Mutating a minibinder against a DUF5666 protein

The target, a DUF5666 domain-containing protein from Pseudomonadota: MKRLSLAVIAAGVLTLPAWGHHSHGNYTMTEYVNLEGTVTELHWINPHIWIYLEVTDESGESAIWALEAAGASGLARQGITQDMVQAGDKISVRCHHLRDRSNGCLLGFLTPEGGEEREWD

The starting binder, a 71-residue minibinder: QRLSRAERQLARMREGFRLFKRAVRRIRREFPGDEEAQQEALNEFAQELARQGYPAPLALYRDLMEAYDAQ

The site is a face of the target's strands, including Trp50, Tyr52 and Ile64, edged by a loop bearing Pro47 and His48. The binder meets it with helix 1, helix 3 and the loop before helix 3. Every structure and outcome here comes from computation, and none from an experiment.

1. Is the L58G variant predicted to bind more strongly or more weakly than the starting design? More weakly. The binder's Leu58, in helix 3, only grazes the target's Trp19, yet with glycine there the complex cannot be modelled reliably. Leucine may matter more for supporting the binder's own helix than for touching the target.

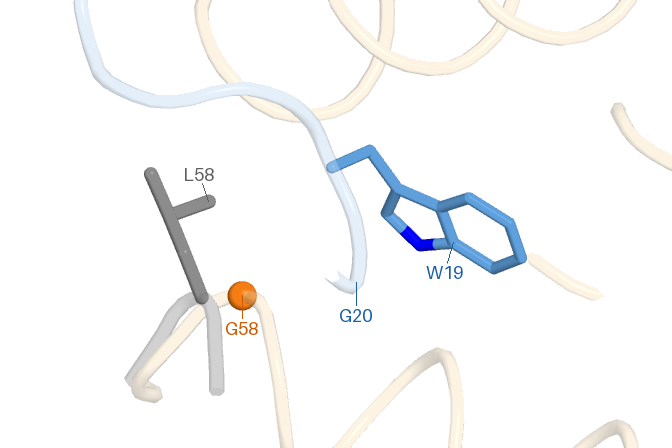
L58G near the target's Trp19 and Gly20, with the old side chain gray, the new one orange and target residues blue. These views use one predicted model apiece and draw its polar contacts as dashes; the text follows the consensus of the predictions, so the two can differ.

2. Could N43D give the binder a tighter predicted hold? Yes, a tighter hold, and it becomes the running best. In helix 2, Asn43 brushes the target's His21, while aspartate makes no lasting contact. The binder shifts and its Pro57 now rests against the target's Leu98, so the benefit may be indirect.

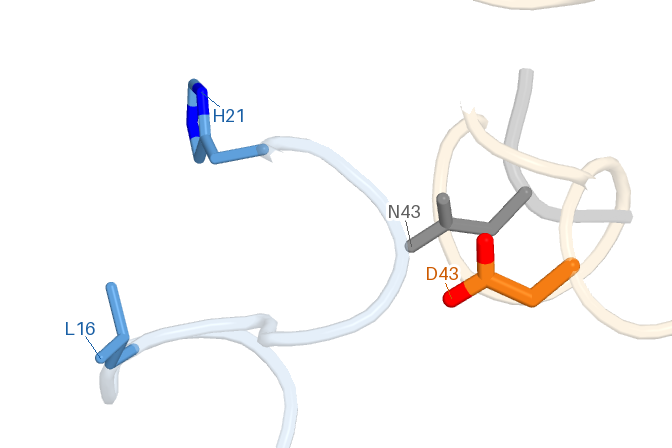
N43D with the target's Leu16 and His21.

3. Would Q39E hurt the binder's predicted grip? No, binding should hold steady. Gln39 in helix 2 has no stable partner on the target, whereas glutamate hydrogen-bonds to the target's Trp19 and lies against it. The new contact brings no clear gain, and the mutation is not kept.

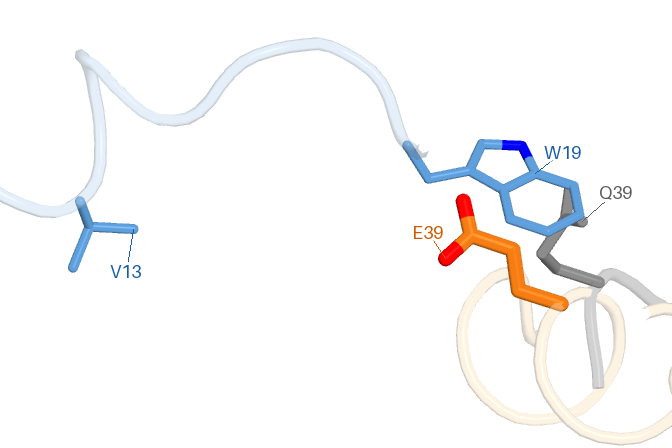
Q39E with the target's Val13 and Trp19.

4. Is the variant with M13L, L58S and A67V predicted to be stronger or weaker than the running best? Much weaker, with no dependable placement on the target. Met13 in helix 1 had lain against the target's Tyr52 and Ile64, and Ala67 in helix 3 against its Ile45, while Leu58 had no regular contact. Branched side chains may fit those hydrophobic spots poorly, and serine may unsettle helix 3, but the effects cannot be separated.

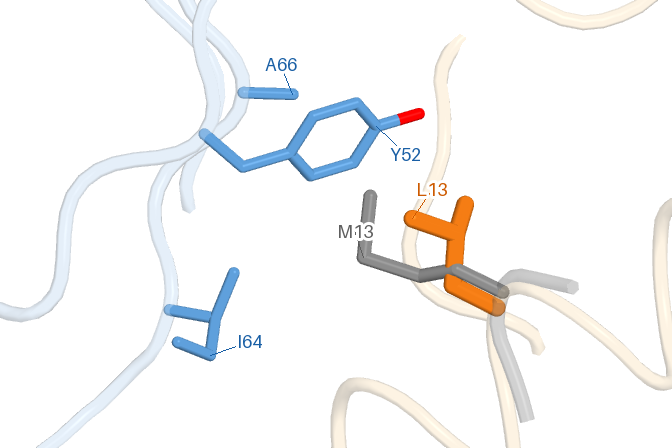
M13L with the target's Tyr52, Ile64 and Ala66.

5. Could L58V with D63Q tighten the modelled hold? No, it is far looser, and the binder's position becomes uncertain. Asp63 in helix 3 had nestled against the target's Pro47, His48 and Trp50, hydrogen-bonding to the last two. Glutamine removes a negative charge near the target's Glu68, but may be too long to keep those bonds. Losing Leu58, costly in the first variant, could also be responsible.

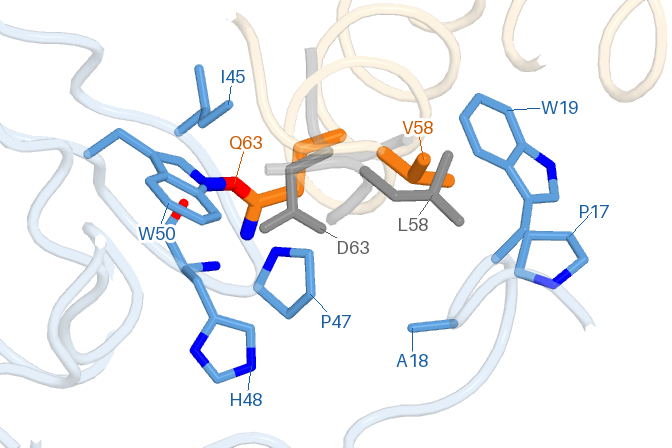
D63Q and L58V, with target residues including Trp19, Pro47, His48 and Trp50.

6. Would R5Y hurt the computed grip? Yes, it would weaken binding. Arg5 in helix 1 hydrogen-bonds to the backbone of the target's Ser62, and the tyrosine variant yields no trustworthy complex. A flexible, positive side chain probably suits this acidic edge of the site better than a rigid ring.

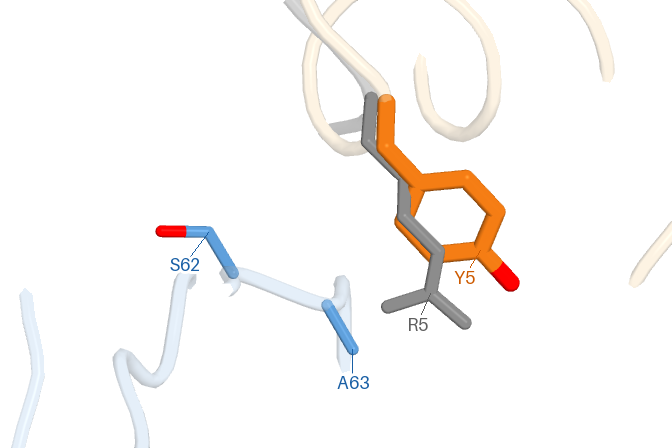
R5Y with the target's Ser62 and Ala63.

7. Is the variant with R14H, Q39E and R62Y expected to bind more strongly or more weakly? More strongly, and all three mutations are carried forward. In helix 1, Arg14's salt bridge to the target's Glu41 gives way to a histidine that both hydrogen-bonds to Glu41 and presses against it. Arg62 in helix 3 had skimmed the target's His22, but neither Tyr62 nor Glu39 makes a steady contact. His14 is a plausible contributor, though the binder also moves and no variant isolates it.

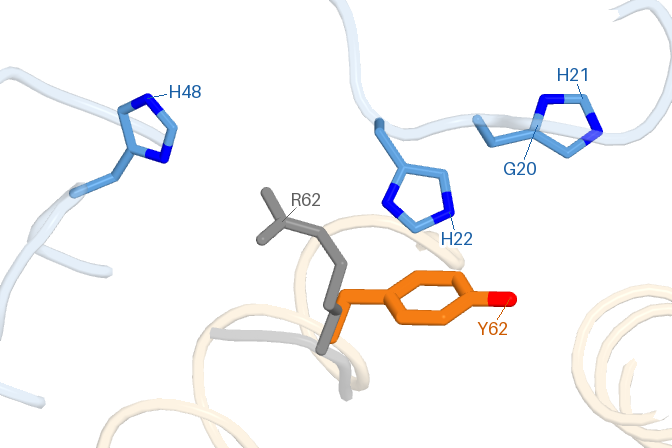
R62Y with the target's Gly20, His21, His22 and His48.

8. Could A59Q give a tighter predicted hold? Yes, and this is the new running best. Ala59 in helix 3 touches only the target's Trp50, while glutamine reaches His48 as well, apparently filling spare room without adding charge. As the binder shifts, its Arg5 gains a salt bridge to the target's Glu61 and its Ala6 leaves the target's Ser62.

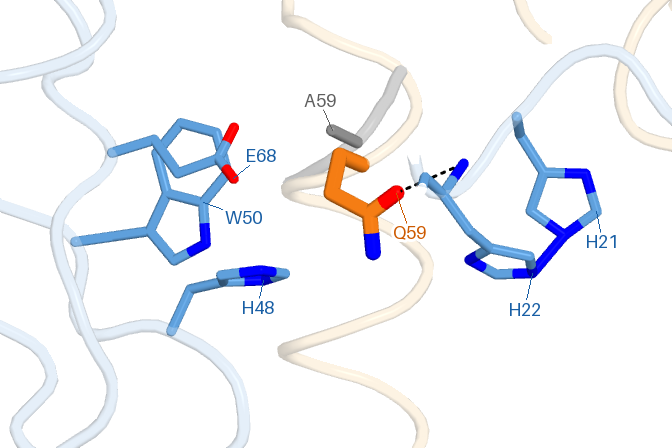
A59Q, with target residues including His48, Trp50 and Glu68.

9. Would E36G, Q59W and E66R together hurt the modelled grip? Yes, severely, and no convincing bound arrangement emerges. Tryptophan may be too bulky for Gln59's place against the target's His48 and Trp50. However, glycine could also loosen helix 2, where Glu36 has no steady target contact, and arginine reverses the charge of Glu66, which grazes the target's Pro47.

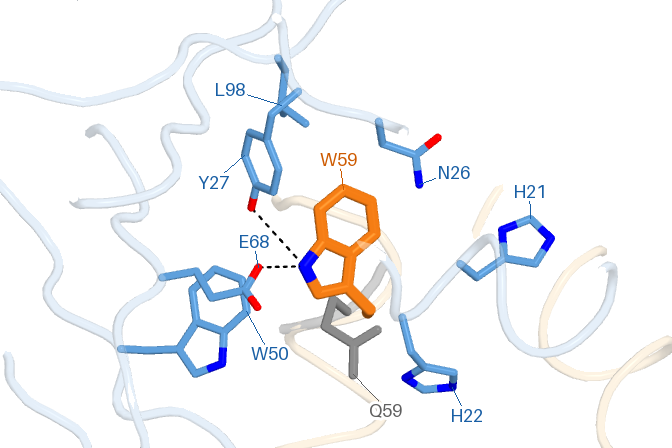
Q59W, with target residues including His21, His22, Trp50 and Glu68.

10. Is the P57I variant predicted to be stronger or weaker than the running best? Far weaker, and it cannot be placed with confidence. Pro57, in the loop before helix 3, sits against the target's Trp50, Ala66 and Leu98. Isoleucine is also hydrophobic, so proline's compact ring and its restraint on the backbone are probably what count.

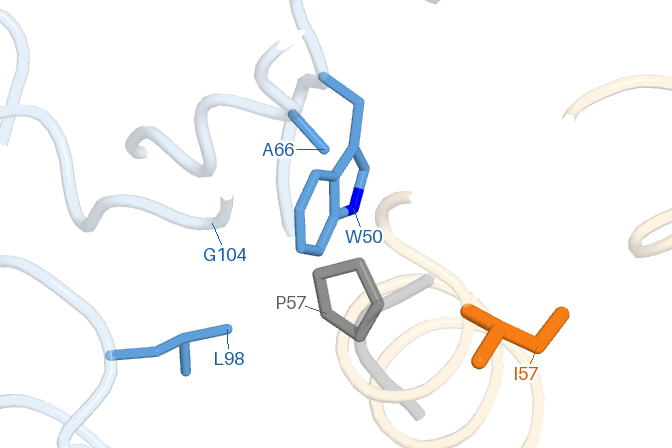
P57I laid onto the earlier design's pose, with the target's Trp50, Ala66, Leu98 and Gly104.

11. Could E30R tighten the computed hold? No, it loosens it. Neither side chain at this helix 1 position keeps contact with the target. Elsewhere, the binder's Gln59 loses the target's His48, its Tyr68 loses the target's His43, and its Asp63 comes near the like-charged Glu68. The charge reversal seems to act indirectly, by a route the contacts do not reveal.

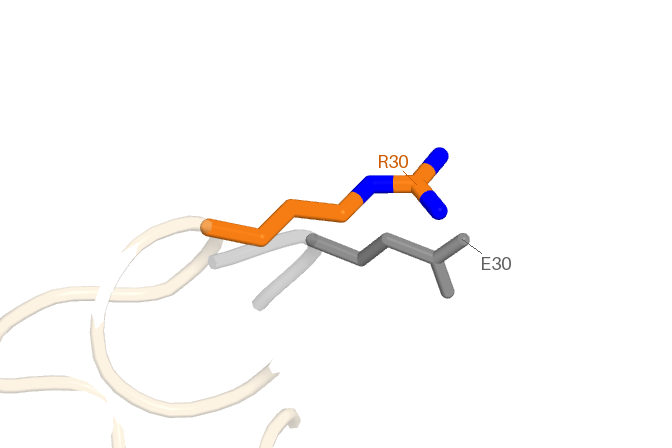
E30R, with no target residue close enough to be drawn.

12. Would L64V hurt the predicted grip? Yes, greatly. Valine in helix 3 still touches the target's His43, as leucine does, but the binder shifts. Its Ala6 and Phe17 pick up the target's Ser62 and Tyr52 respectively, while His14 stops packing against the target's Glu41. The shorter valine, which is also less suited to helices, may seat the binder less well.

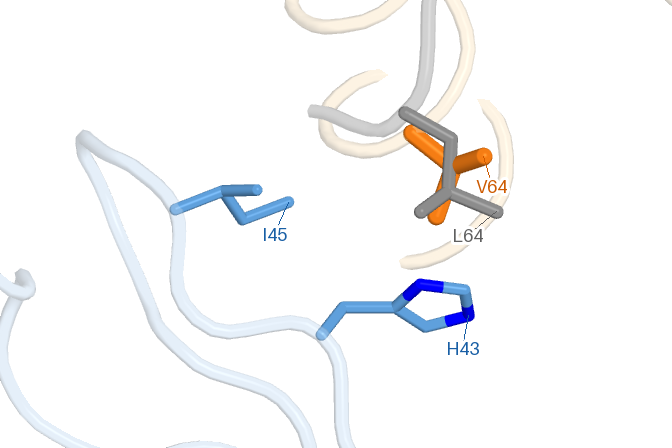
L64V with the target's His43 and Ile45, the old binder laid onto the new pose.

13. Is the variant with E36Y, E39Q and Y62L predicted to bind more strongly or more weakly? More weakly. Position 36 stays clear of the target. Glu39 lies against the target's Trp19 in the running best, Gln39 does likewise, and Leu62 adds a contact there that Tyr62 lacks. Meanwhile, the binder's Pro57 loses the target's Leu98, which may matter more, though no single mutation can be blamed.

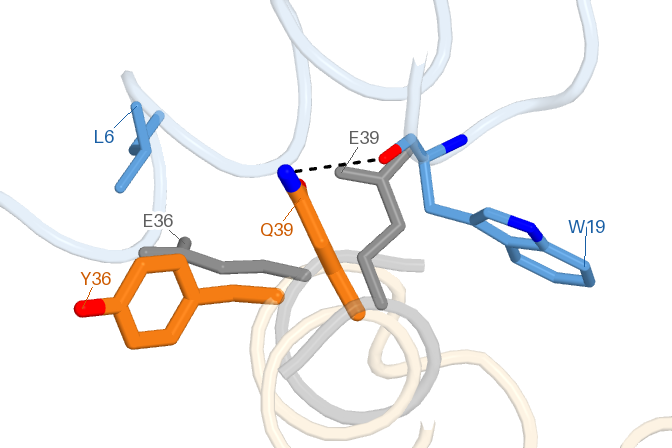
E39Q and E36Y with the target's Leu6 and Trp19, the old binder laid onto the new pose.

14. Could Q59R give a tighter modelled hold? No, a looser one. Arginine keeps glutamine's contacts with the target's His48 and Trp50 and adds a salt bridge to its Glu68. But the binder moves, its Ala6 regaining the target's Ser62 and its Pro57 leaving Leu98. Accommodating the longer side chain may cost more than the salt bridge repays.

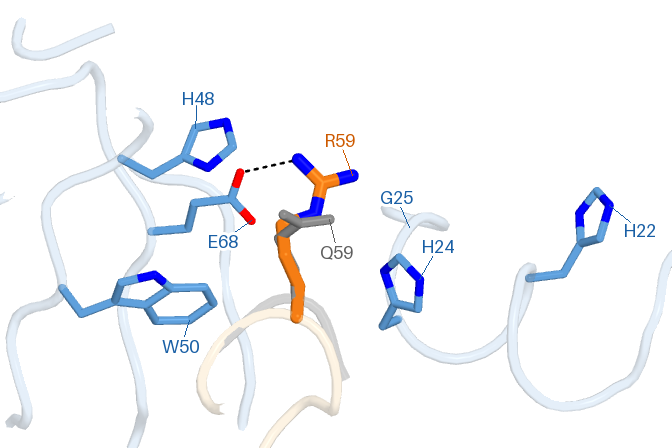
Q59R, with target residues including His48, Trp50 and Glu68.

15. Would Y62W, E66D and A67I together hurt the expected grip? Yes, sharply, leaving no reliable model of the complex. Of these helix 3 residues, Tyr62 had no regular contact, Glu66 just reached the target's Pro47, and Ala67 lay against its Ile45. As in variant 4, a branched residue at 67 may crowd that spot, but it is never tested alone.

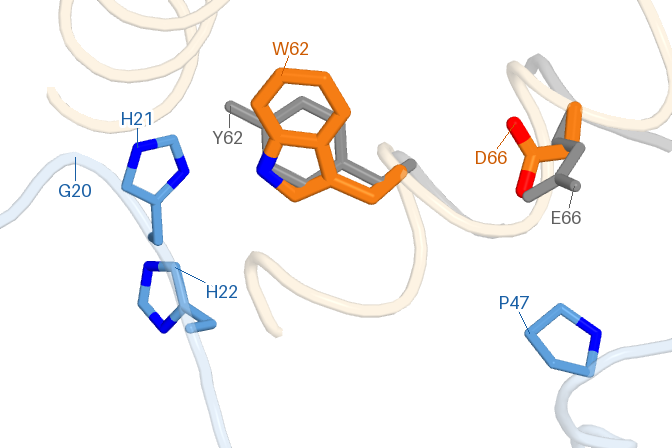
Y62W and E66D with the target's Gly20, His21, His22 and Pro47.

16. Is the variant with V24A and E40R predicted to be stronger or weaker than the running best? Stronger, and both mutations are kept. Neither position 24 in helix 1 nor position 40 in helix 2 has a steady target contact before or after, so contacts do not explain the gain. Alanine's preference for helices or the altered charge might help the binder's own fold.

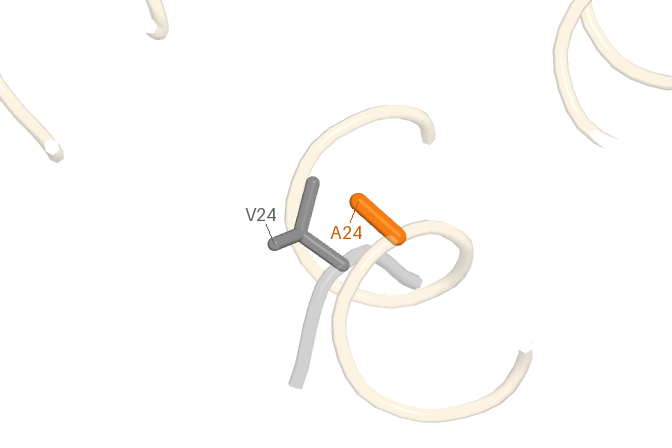
V24A, with no target residue close enough to be drawn.

17. Could P57I with M65L tighten the predicted hold? No, it is much looser, and where the binder sits is unclear. Met65 in helix 3 makes no lasting target contact, while Pro57 had rested on the target's Trp50, Ala66 and Leu98. Given variant 10, losing proline is probably enough to account for this.

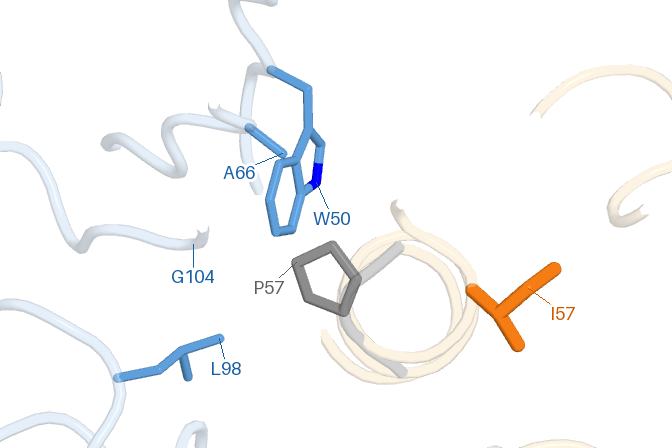
P57I laid onto the earlier design's pose, beside the target's Trp50, Ala66, Leu98 and Gly104.

18. Would P57I alone hurt the computed grip of the current running best? Yes, heavily, again with no credible placement. The drop occurs without M65L and with V24A and E40R present, supporting the inference that the target's Trp50, Ala66 and Leu98 patch suits proline's shape.

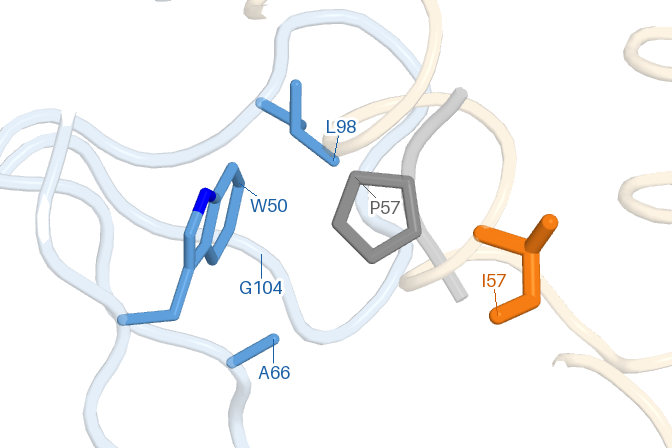
P57I on the earlier design's pose, with target residues Trp50, Ala66, Leu98 and Gly104.

The best design overall is variant 16, carrying R14H, V24A, Q39E, E40R, N43D, A59Q and R62Y. It is predicted to bind far better than the start, with a confidently modelled interface.

Its sequence: QRLSRAERQLARMHEGFRLFKRAARRIRREFPGDEEAQERALDEFAQELARQGYPAPLQLYYDLMEAYDAQ

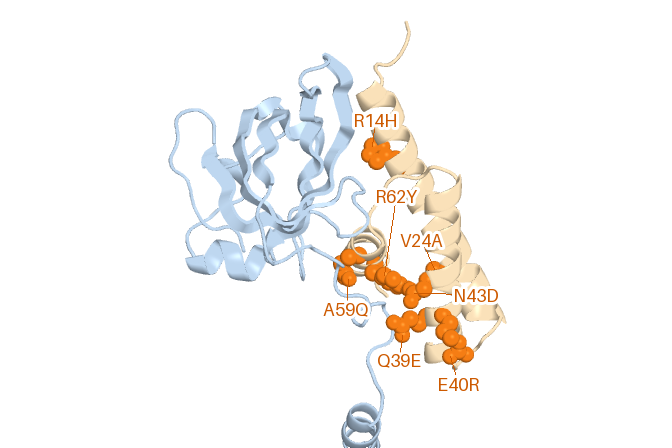
The final complex, with the target pale blue, the binder pale orange and side chains that differ from the start as orange spheres.

What does this target want from a binder? The predictions favor close hydrophobic packing across its Trp50, Tyr52 and Ile64, supplied by the binder's Ala6, Leu10, Met13, Pro57 and Leu60. Leu64, Ala67 and Tyr68 extend that cover to the target's His43 and Ile45. Proline at 57 and leucine at 64 have the clearest support from single mutations.

Around this core, the models favor polar side chains of suitable reach: neutral Gln59 and short Asp63 against the target's His48 and Trp50, Arg5 by its Glu61, Gln9 bonding to the backbone of its Ile64, and His14 at its Glu41. Several of these are never tested alone.

The predictions argue against isoleucine at binder position 57, valine at 64, tyrosine at 5 and arginine at 59 or 30. More tentatively, they disfavor tryptophan at 59 and branched residues at 67. Leu58 appears worth keeping despite its slight contact, and an added hydrogen bond or salt bridge is no guarantee of better predicted binding.